Biochemist: The target is an HTH cro/C1-type domain-containing protein from Fastidiosibacteraceae: MRMNINAYSHLKEMLGERLTLAMAVRSIRETDNISQGDMAKQLNVTQAYLSDIENRRKMISPKKAAEIADILGQSQKQFIRLAIQDLLDRDGLHYDVDLHDVA

The starting minibinder is: DKLFKRIKETLEKNPEKAERKKIFEKIEKKAKEFGITIEMLDEAIDNGDRKFLFKVFSKLVEAFSDDPETKDMVLKYLIAVMLVLNS

The two are predicted to dock like this:
């Protein structure tokens, strides 16, 4: 399905900021009523590492984002996009990241 | 399976999650006051009805403006919904 730019703009307005990878991971975990410790075990990371991701103390590489997406049953493309967008936003680079599959 | 059905069933089967269950019940009760059931939310997700979903969640966010804990959970549910819709 093609990414809906209007949906992301509306979400940004409701959140007060752009959706981040940290928000996505935390929202999946809390929506599924999973403890931080249990999710860390699912991701094969320490609870401290997961806490750092969720609290934006750690940036995640596109490769790690893809691995996390696979474990959580999420789109690799979506998580990779969030990870790259987070890096641009951290550095104050005002661009929208969009990803397309290559043939 | 269905996102909100799964959330509700998980909370009903895990009594140790009583605080989270109270928050969910508060959200469900408020949605019902607007005429919206969790079945309607799950159907809207299946149909990709973004307009309906944003309208409902906007009303829920407004309704809980003075209840930050519940408002935060409404926003987390919305993020989860959007991740499903954009996958």
């Amino acid at each position: 399905m093609r990414m809906n730019i209007n949906a992301y703009s509306h979400l940004k307005e409701m959140l007060g900021e752009r959706l981040t990878l940290a928000m996505a991971v935390r929202s999946i975990r809390e929506t599924d009523n999973i403890s931080q410790g249990d999710m860390a075990k699912q991701l094969n990371v320490t609870q401290a590492y997961l806490s750092d991701i969720e609290n934006r103390r750690k940036m995640i590489s596109p490769k790690k984002a893809a691995e996390i997406a696979d474990i959580l049953g999420q789109s690799q493309k979506q998580f990779i996009r969030l990870a790259i967008q987070d890096l641009l936003d951290r550095d104050g680079l005002h661009y929208d990241v969009d990803l397309h599959d290559v043939a | 399976d269905k996102l909100f059905k799964r959330i509700k069933e998980t909370l009903e089967k895990n009594p140790e999650k009583a605080e989270r269950k109270k928050i969910f019940e508060k959200i469900e009760k408020k949605a019902k006051e607007f005429g919206i059931t969790i079945e309607m939310l799950d159907e809207a997700i299946d149909n990709g009805d973004r307009k309906f979903l944003f309208k409902v969640f906007s009303k829920l966010v407004e309704a809980f403006s003075d209840d930050p804990e519940t408002k935060d959970m409404v926003l987390k549910y919305l993020i989860a919904v959007m991740l499903v819709l954009n996958s």

Structural biologist: Every structure and outcome here is predicted rather than measured.

Biochemist: Binder Ser58 grazes target Met14, Val81 has no steady contact, and Asn86 hydrogen-bonds to target Tyr8. What does S58A+V81A+N86L do to affinity?

Structural biologist: Predicted affinity rises, making this variant the reference we build on. Ala58 packs against target Met14. Leu86 meets target Asn4, Ala7 and Tyr8, with a backbone hydrogen bond to Gln78. Added nonpolar packing may help, though no change is isolated.

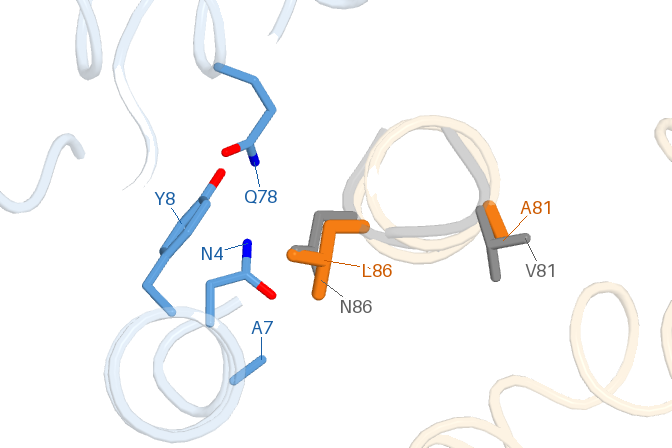
N86L and V81A (old side chains gray, new orange), with target Asn4, Ala7, Tyr8 and Gln78 (blue). These views use one predicted model apiece and draw its polar contacts as dashes; some don't hold up in repeat predictions, and the text doesn't count them.

Biochemist: Binder Leu11 and Phe57 graze target Asn33 and Met14, respectively; Tyr77 rests on target Thr31. Is L11R+F57L+Y77G worth synthesizing for tighter binding?

Structural biologist: No, it is predicted to bind far worse, with no reliable arrangement. Glycine removes an aromatic contact and may destabilize helix 5.

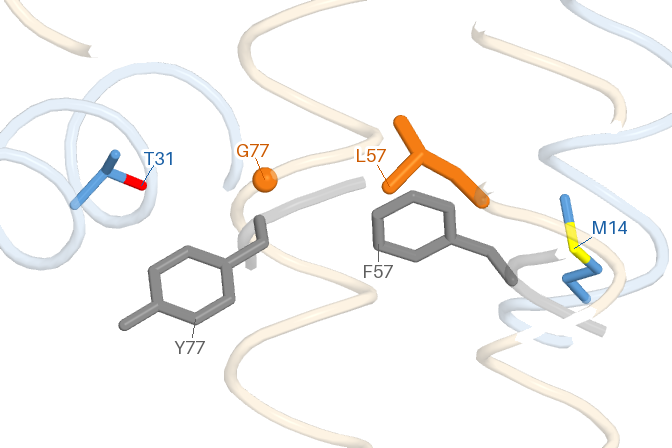
Y77G and F57L, with target Met14 and Thr31.

Biochemist: Binder Arg20 hydrogen-bonds to target Glu30 and Asn33, and Arg50 to target Met3; Leu75 meets target Leu15. Estimate whether R20Y+R50F+L75I improves, impairs or maintains binding.

Structural biologist: It maintains predicted binding, so the reference stays. Tyr20 lies against target Glu30 and Asn33, and Phe50 against Met3, Asn6, Ala7 and His10, while Ile75 only brushes Leu15. New packing may offset lost hydrogen bonds.

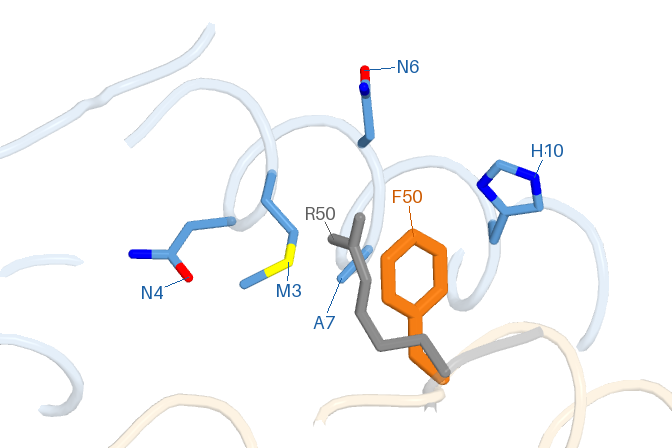
R50F, with target Met3, Asn6, Ala7 and His10.

Biochemist: Binder Leu3 skims target Thr31, while Lys17 and Arg20 contact target Asn33. How does L3V+K17E+R20W affect affinity?

Structural biologist: Predicted affinity falls sharply, and the binder's placement is uncertain. Losing two positive charges and adding a negative one near target Glu30 may be responsible.

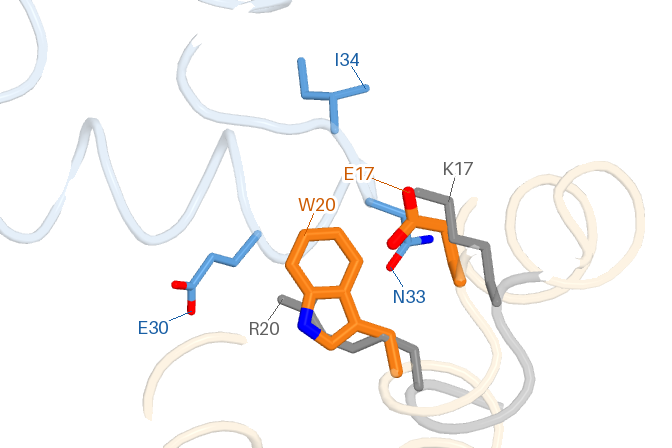
R20W and K17E, with target Glu30 and Asn33.

Biochemist: Binder Ile7, in helix 1, touches target Thr31. Is I7V worth making?

Structural biologist: Yes, predicted binding improves, and this becomes the reference. Val7 still touches Thr31, so the contacts don't explain the gain.

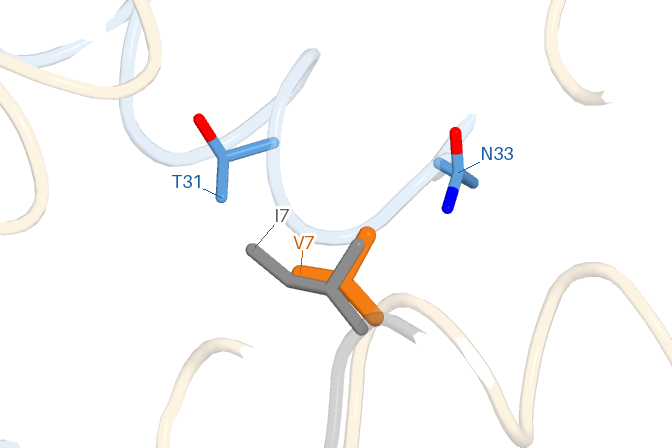
I7V, with target Thr31 and Asn33.

Biochemist: Binder Phe54 covers target Ala7, His10, Leu11 and Met14, Leu78 shares the last two, and Ile79 meets target Leu15, Leu19 and Ser27. Does F54A+L78F+I79S improve, impair or maintain binding?

Structural biologist: It greatly impairs predicted binding. Phe78 adds target His10, but Ala54 keeps only His10, and Ser79 makes only glancing contacts. Shrinking two hydrophobic side chains probably leaves this nonpolar patch poorly covered.

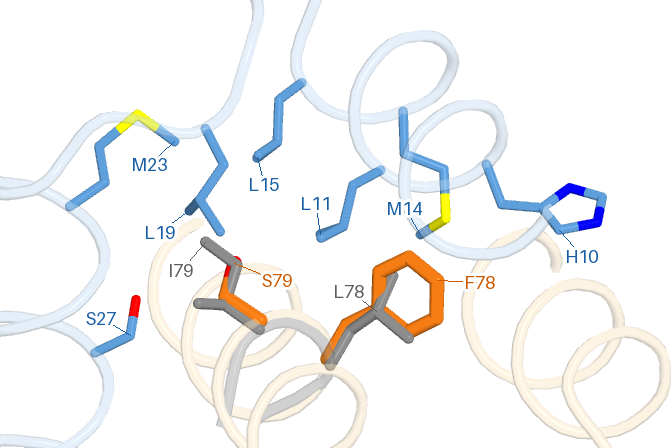
I79S and L78F, with target Leu11, Met14, Leu15 and Leu19.

Biochemist: Binder Arg6 forms a salt bridge with target Asp32; Val7 and Leu75 touch target Thr31 and Leu15. What does R6Q+V7I+L75P do to affinity?

Structural biologist: Modelled affinity drops steeply, without a dependable complex. Proline probably disrupts helix 5, and glutamine cannot keep the salt bridge.

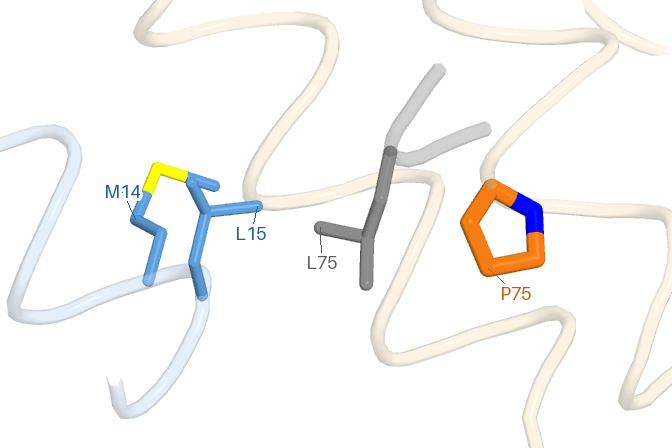
L75P overlaid on the reference pose, with target Met14 and Leu15.

Biochemist: Binder Leu3 and Val7 sit by target Thr31, and Phe54, in helix 4, covers that nonpolar patch. Is L3I+V7I+F54L worth synthesizing?

Structural biologist: No, it is expected to bind worse. Both isoleucines remain by Thr31, but Leu54 retains only target His10. Leucine may lack the ring's reach, although undoing I7V could also contribute.

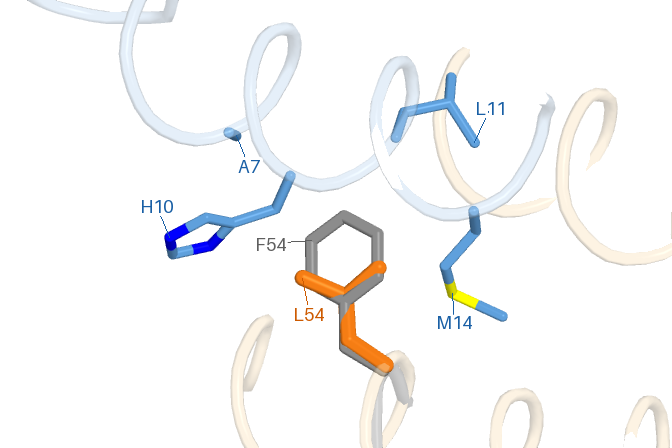
F54L, with target Ala7, His10, Leu11 and Met14.

Biochemist: Binder Lys76 pairs with target Glu30, Tyr77 touches target Thr31, and Ile79 meets target Leu15, Leu19 and Ser27. Estimate how K76E+Y77F+I79V affects binding.

Structural biologist: Predicted binding is severely impaired. Phe77 and Val79 keep those partners, but the binder shifts and its Met73 loses target Glu30. Glu76 turns a salt bridge into charge repulsion, a plausible cause.

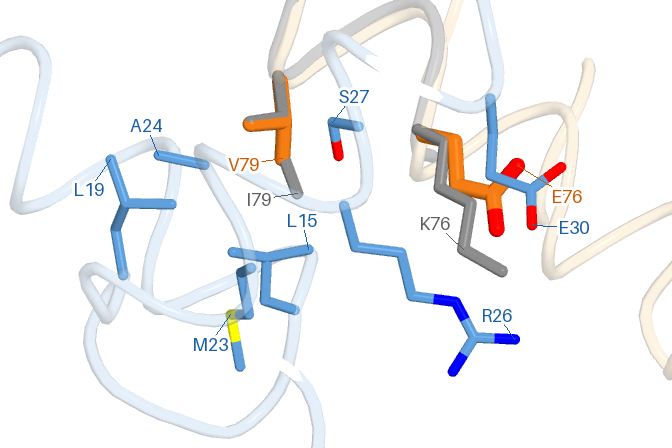
I79V and K76E, with target Leu15, Leu19, Ser27 and Glu30.

Biochemist: Binder Leu83, in helix 5, nestles against target Ala24 and Ile28. What does L83F do to affinity?

Structural biologist: It lowers predicted affinity. Phe83 keeps target Ala24 and reaches Leu19, Gln78, Phe79 and Leu82, but loses Ile28. The rigid ring may fit less well despite touching more residues.

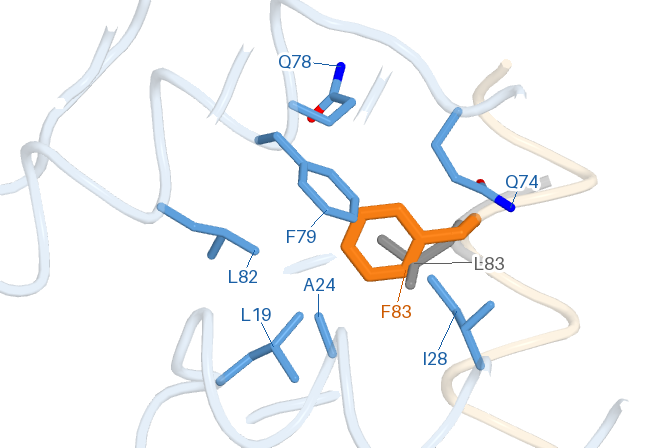
L83F, with target Ala24, Ile28, Phe79 and Leu82.

Biochemist: Binder Phe54 and Ile79 cover the target's nonpolar patch, and Tyr77 its Thr31. Is F54Y+Y77F+I79S worth making?

Structural biologist: No, computed binding is far weaker, with no trustworthy placement. New hydroxyls at 54 and 79 may be costly to bury against hydrophobic residues.

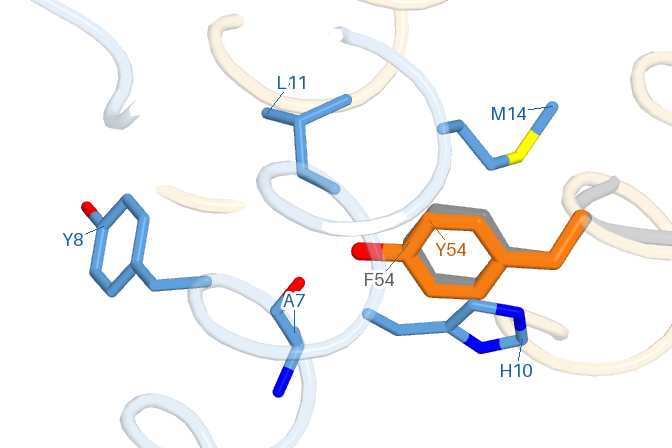
F54Y overlaid on the reference pose, with target His10, Leu11 and Met14.

Biochemist: Binder Arg20 hydrogen-bonds to target Glu30's backbone, Ala80 touches target Thr31, and Leu86 meets target Ala7 and Tyr8. Does R20Y+A80G+L86M help, hurt or preserve binding?

Structural biologist: It hurts predicted binding greatly. Tyr20 and Gly80 merely brush the target, and Met86 keeps only Tyr8. R20Y appeared in a neutral variant earlier, so I suspect glycine, which removes packing and loosens helices.

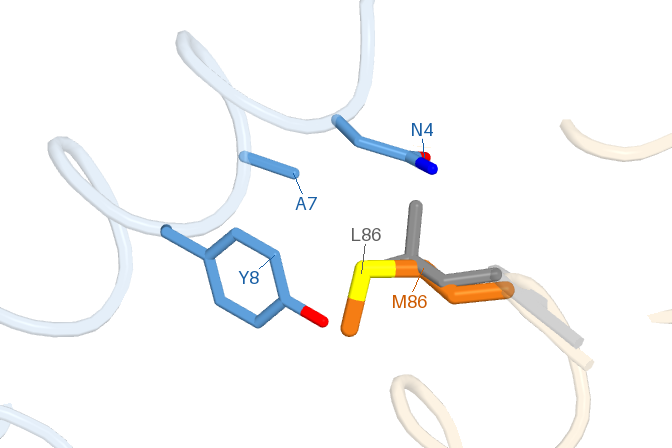
L86M, with target Asn4, Ala7 and Tyr8.

Biochemist: Binder Leu3 grazes target Thr31 and Asp32, loop residue Lys17 hydrogen-bonds to target Asn33, and Leu75 meets target Leu15. How does L3E+K17I+L75W affect affinity?

Structural biologist: Predicted affinity plunges, leaving the contacts uncertain. Glu3 may repel target Asp32, isoleucine's side chain cannot hydrogen-bond, and tryptophan may be too bulky.

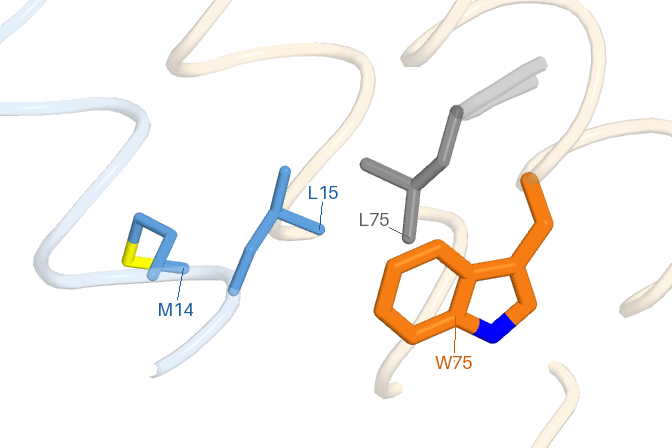
L75W, with target Met14 and Leu15.

Biochemist: Binder Leu78 contacts target Leu11 and Met14, Met82 skims target Ala7, and Leu86 meets Ala7 and Tyr8. Is L78P+M82K+L86F worth synthesizing?

Structural biologist: No, far weaker binding is predicted, and no convincing complex emerges. Proline probably distorts helix 5, while lysine brings charge to a nonpolar surface.

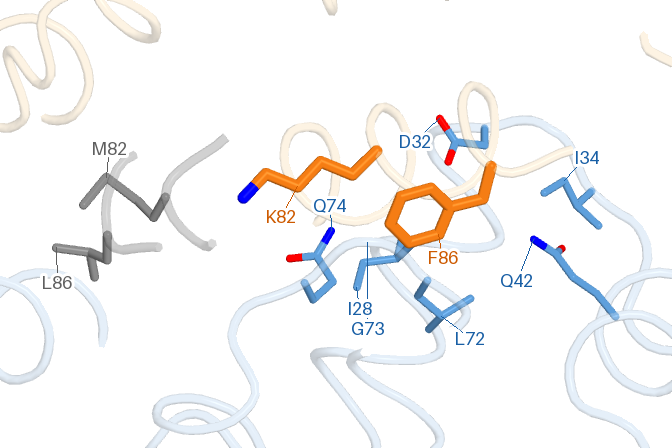
L86F and M82K overlaid on the reference pose, with target Ile28, Asp32 and Gln74.

Biochemist: Binder Lys17 hydrogen-bonds to target Asn33's backbone, Ala80 touches target Thr31, and Val84 lacks a steady partner. Estimate whether K17S+A80V+V84N improves, impairs or maintains binding.

Structural biologist: It improves predicted binding and becomes the reference. Ser17 hydrogen-bonds to target Asn33, Val80 fits against target Ser27 and Ile28, and Asn84 hydrogen-bonds to target Gln74. Fuller packing and the added polar contact may both help.

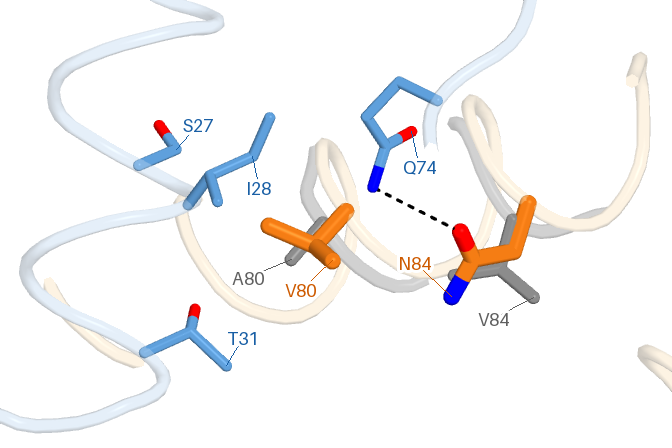
A80V and V84N, with target Ser27, Ile28, Thr31 and Gln74.

Biochemist: Binder Leu75 rests on target Leu15. What does L75F do to affinity?

Structural biologist: Nothing meaningful; predicted affinity holds steady, so leucine stays. Phe75 touches the same residue, suggesting the ring fits but adds little.

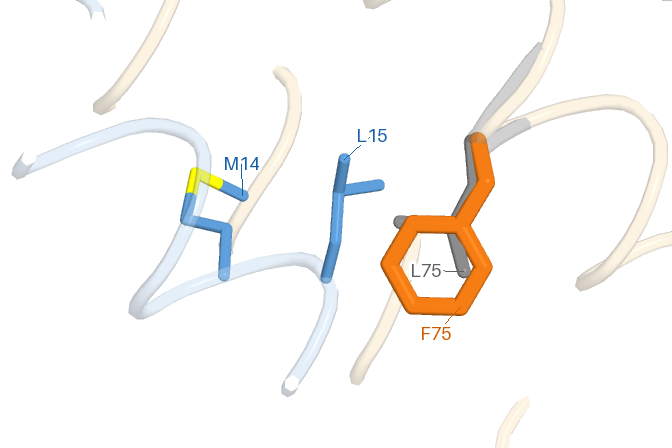
L75F, with target Met14 and Leu15.

Biochemist: Binder Arg20 and Arg50 hydrogen-bond to the target backbone at Glu30 and Met3; Leu86 contacts target Asn4, Ala7, Tyr8 and Gln78. Is R20K+R50A+L86M worth making?

Structural biologist: Probably not; predicted binding looks unchanged, and the reference stays. Lys20 keeps the Glu30 bond and adds one to target Asn33, Ala50 loses contact, and Met86 retains Tyr8 and Gln78. Arg50 seems dispensable, unless gains elsewhere compensate.

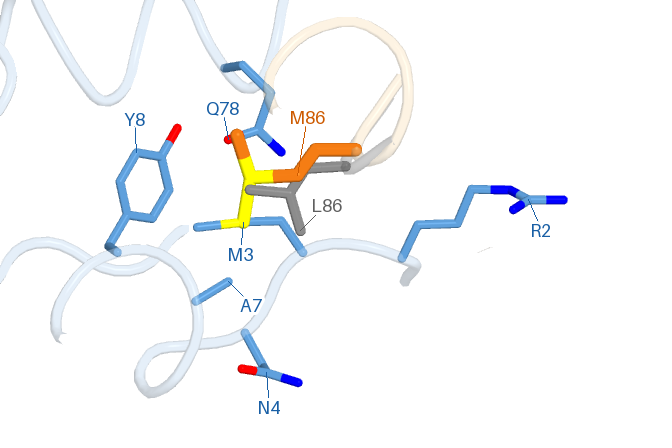
L86M, with target Asn4, Ala7, Tyr8 and Gln78.

Biochemist: Binder Val7 skims target Thr31 and Asp32, Ile79 meets target Leu15, Leu19 and Ser27, and Val80 touches target Ser27 and Ile28. Does V7I+I79F+V80L improve, impair or maintain binding?

Structural biologist: It strongly impairs predicted binding. Phe79 trades target Leu15 and Ser27 for Leu11, Met23 and Ala24, and Leu80 adds Thr31. Binder Leu86 loses target Ala7 and Tyr8, suggesting that the extra bulk displaces helix 5.

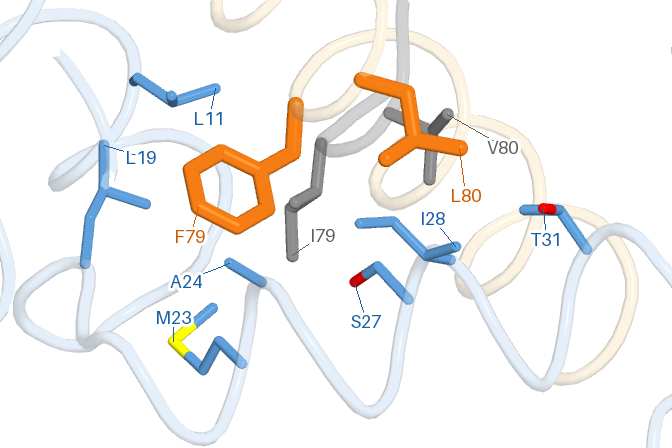
I79F and V80L, with target Leu11, Met23, Ala24 and Thr31.

Biochemist: Which design is best overall?

Structural biologist: The one carrying I7V+K17S+S58A+A80V+V81A+V84N+N86L, predicted to bind far better than the start: DKLFKRVKETLEKNPESAERKKIFEKIEKKAKEFGITIEMLDEAIDNGDRKFLFKVFAKLVEAFSDDPETKDMVLKYLIVAMLNLLS

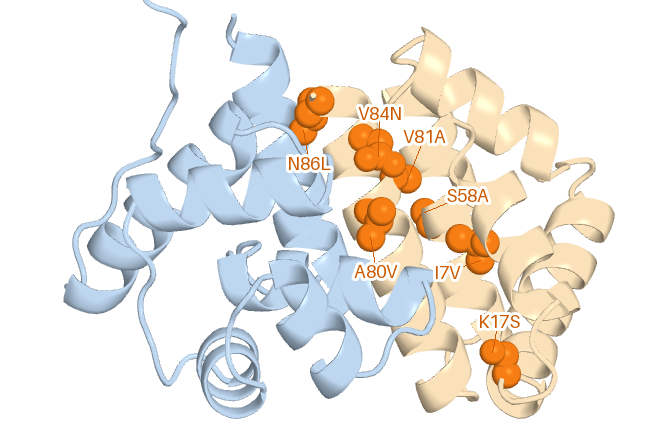
The final complex, with target pale blue, binder pale orange and changed side chains as orange spheres.

Biochemist: What does this target want from a binder?

Structural biologist: The predictions favor well-fitted hydrophobic side chains: binder Phe54, Leu78 and Ile79 over target Leu11, Met14, Leu15 and Leu19; binder Val80 and Leu83 against target Ile28; and binder Leu86 by target Tyr8. Position 7 prefers valine to isoleucine, while 75 accepts leucine or phenylalanine.

Around that core, they favor complementary polar groups: binder Arg6 and Lys76 opposite target Asp32 and Glu30, and binder Ser17, Arg20 and Asn84 hydrogen-bonding to target Asn33, Glu30 and Gln74.

They argue against proline or glycine in helix 5, acidic residues near target Glu30 and Asp32, smaller or more polar residues at 54 and 79, and phenylalanine at 79 or 83. Of those warnings, only the one at 83 rests on an isolated change.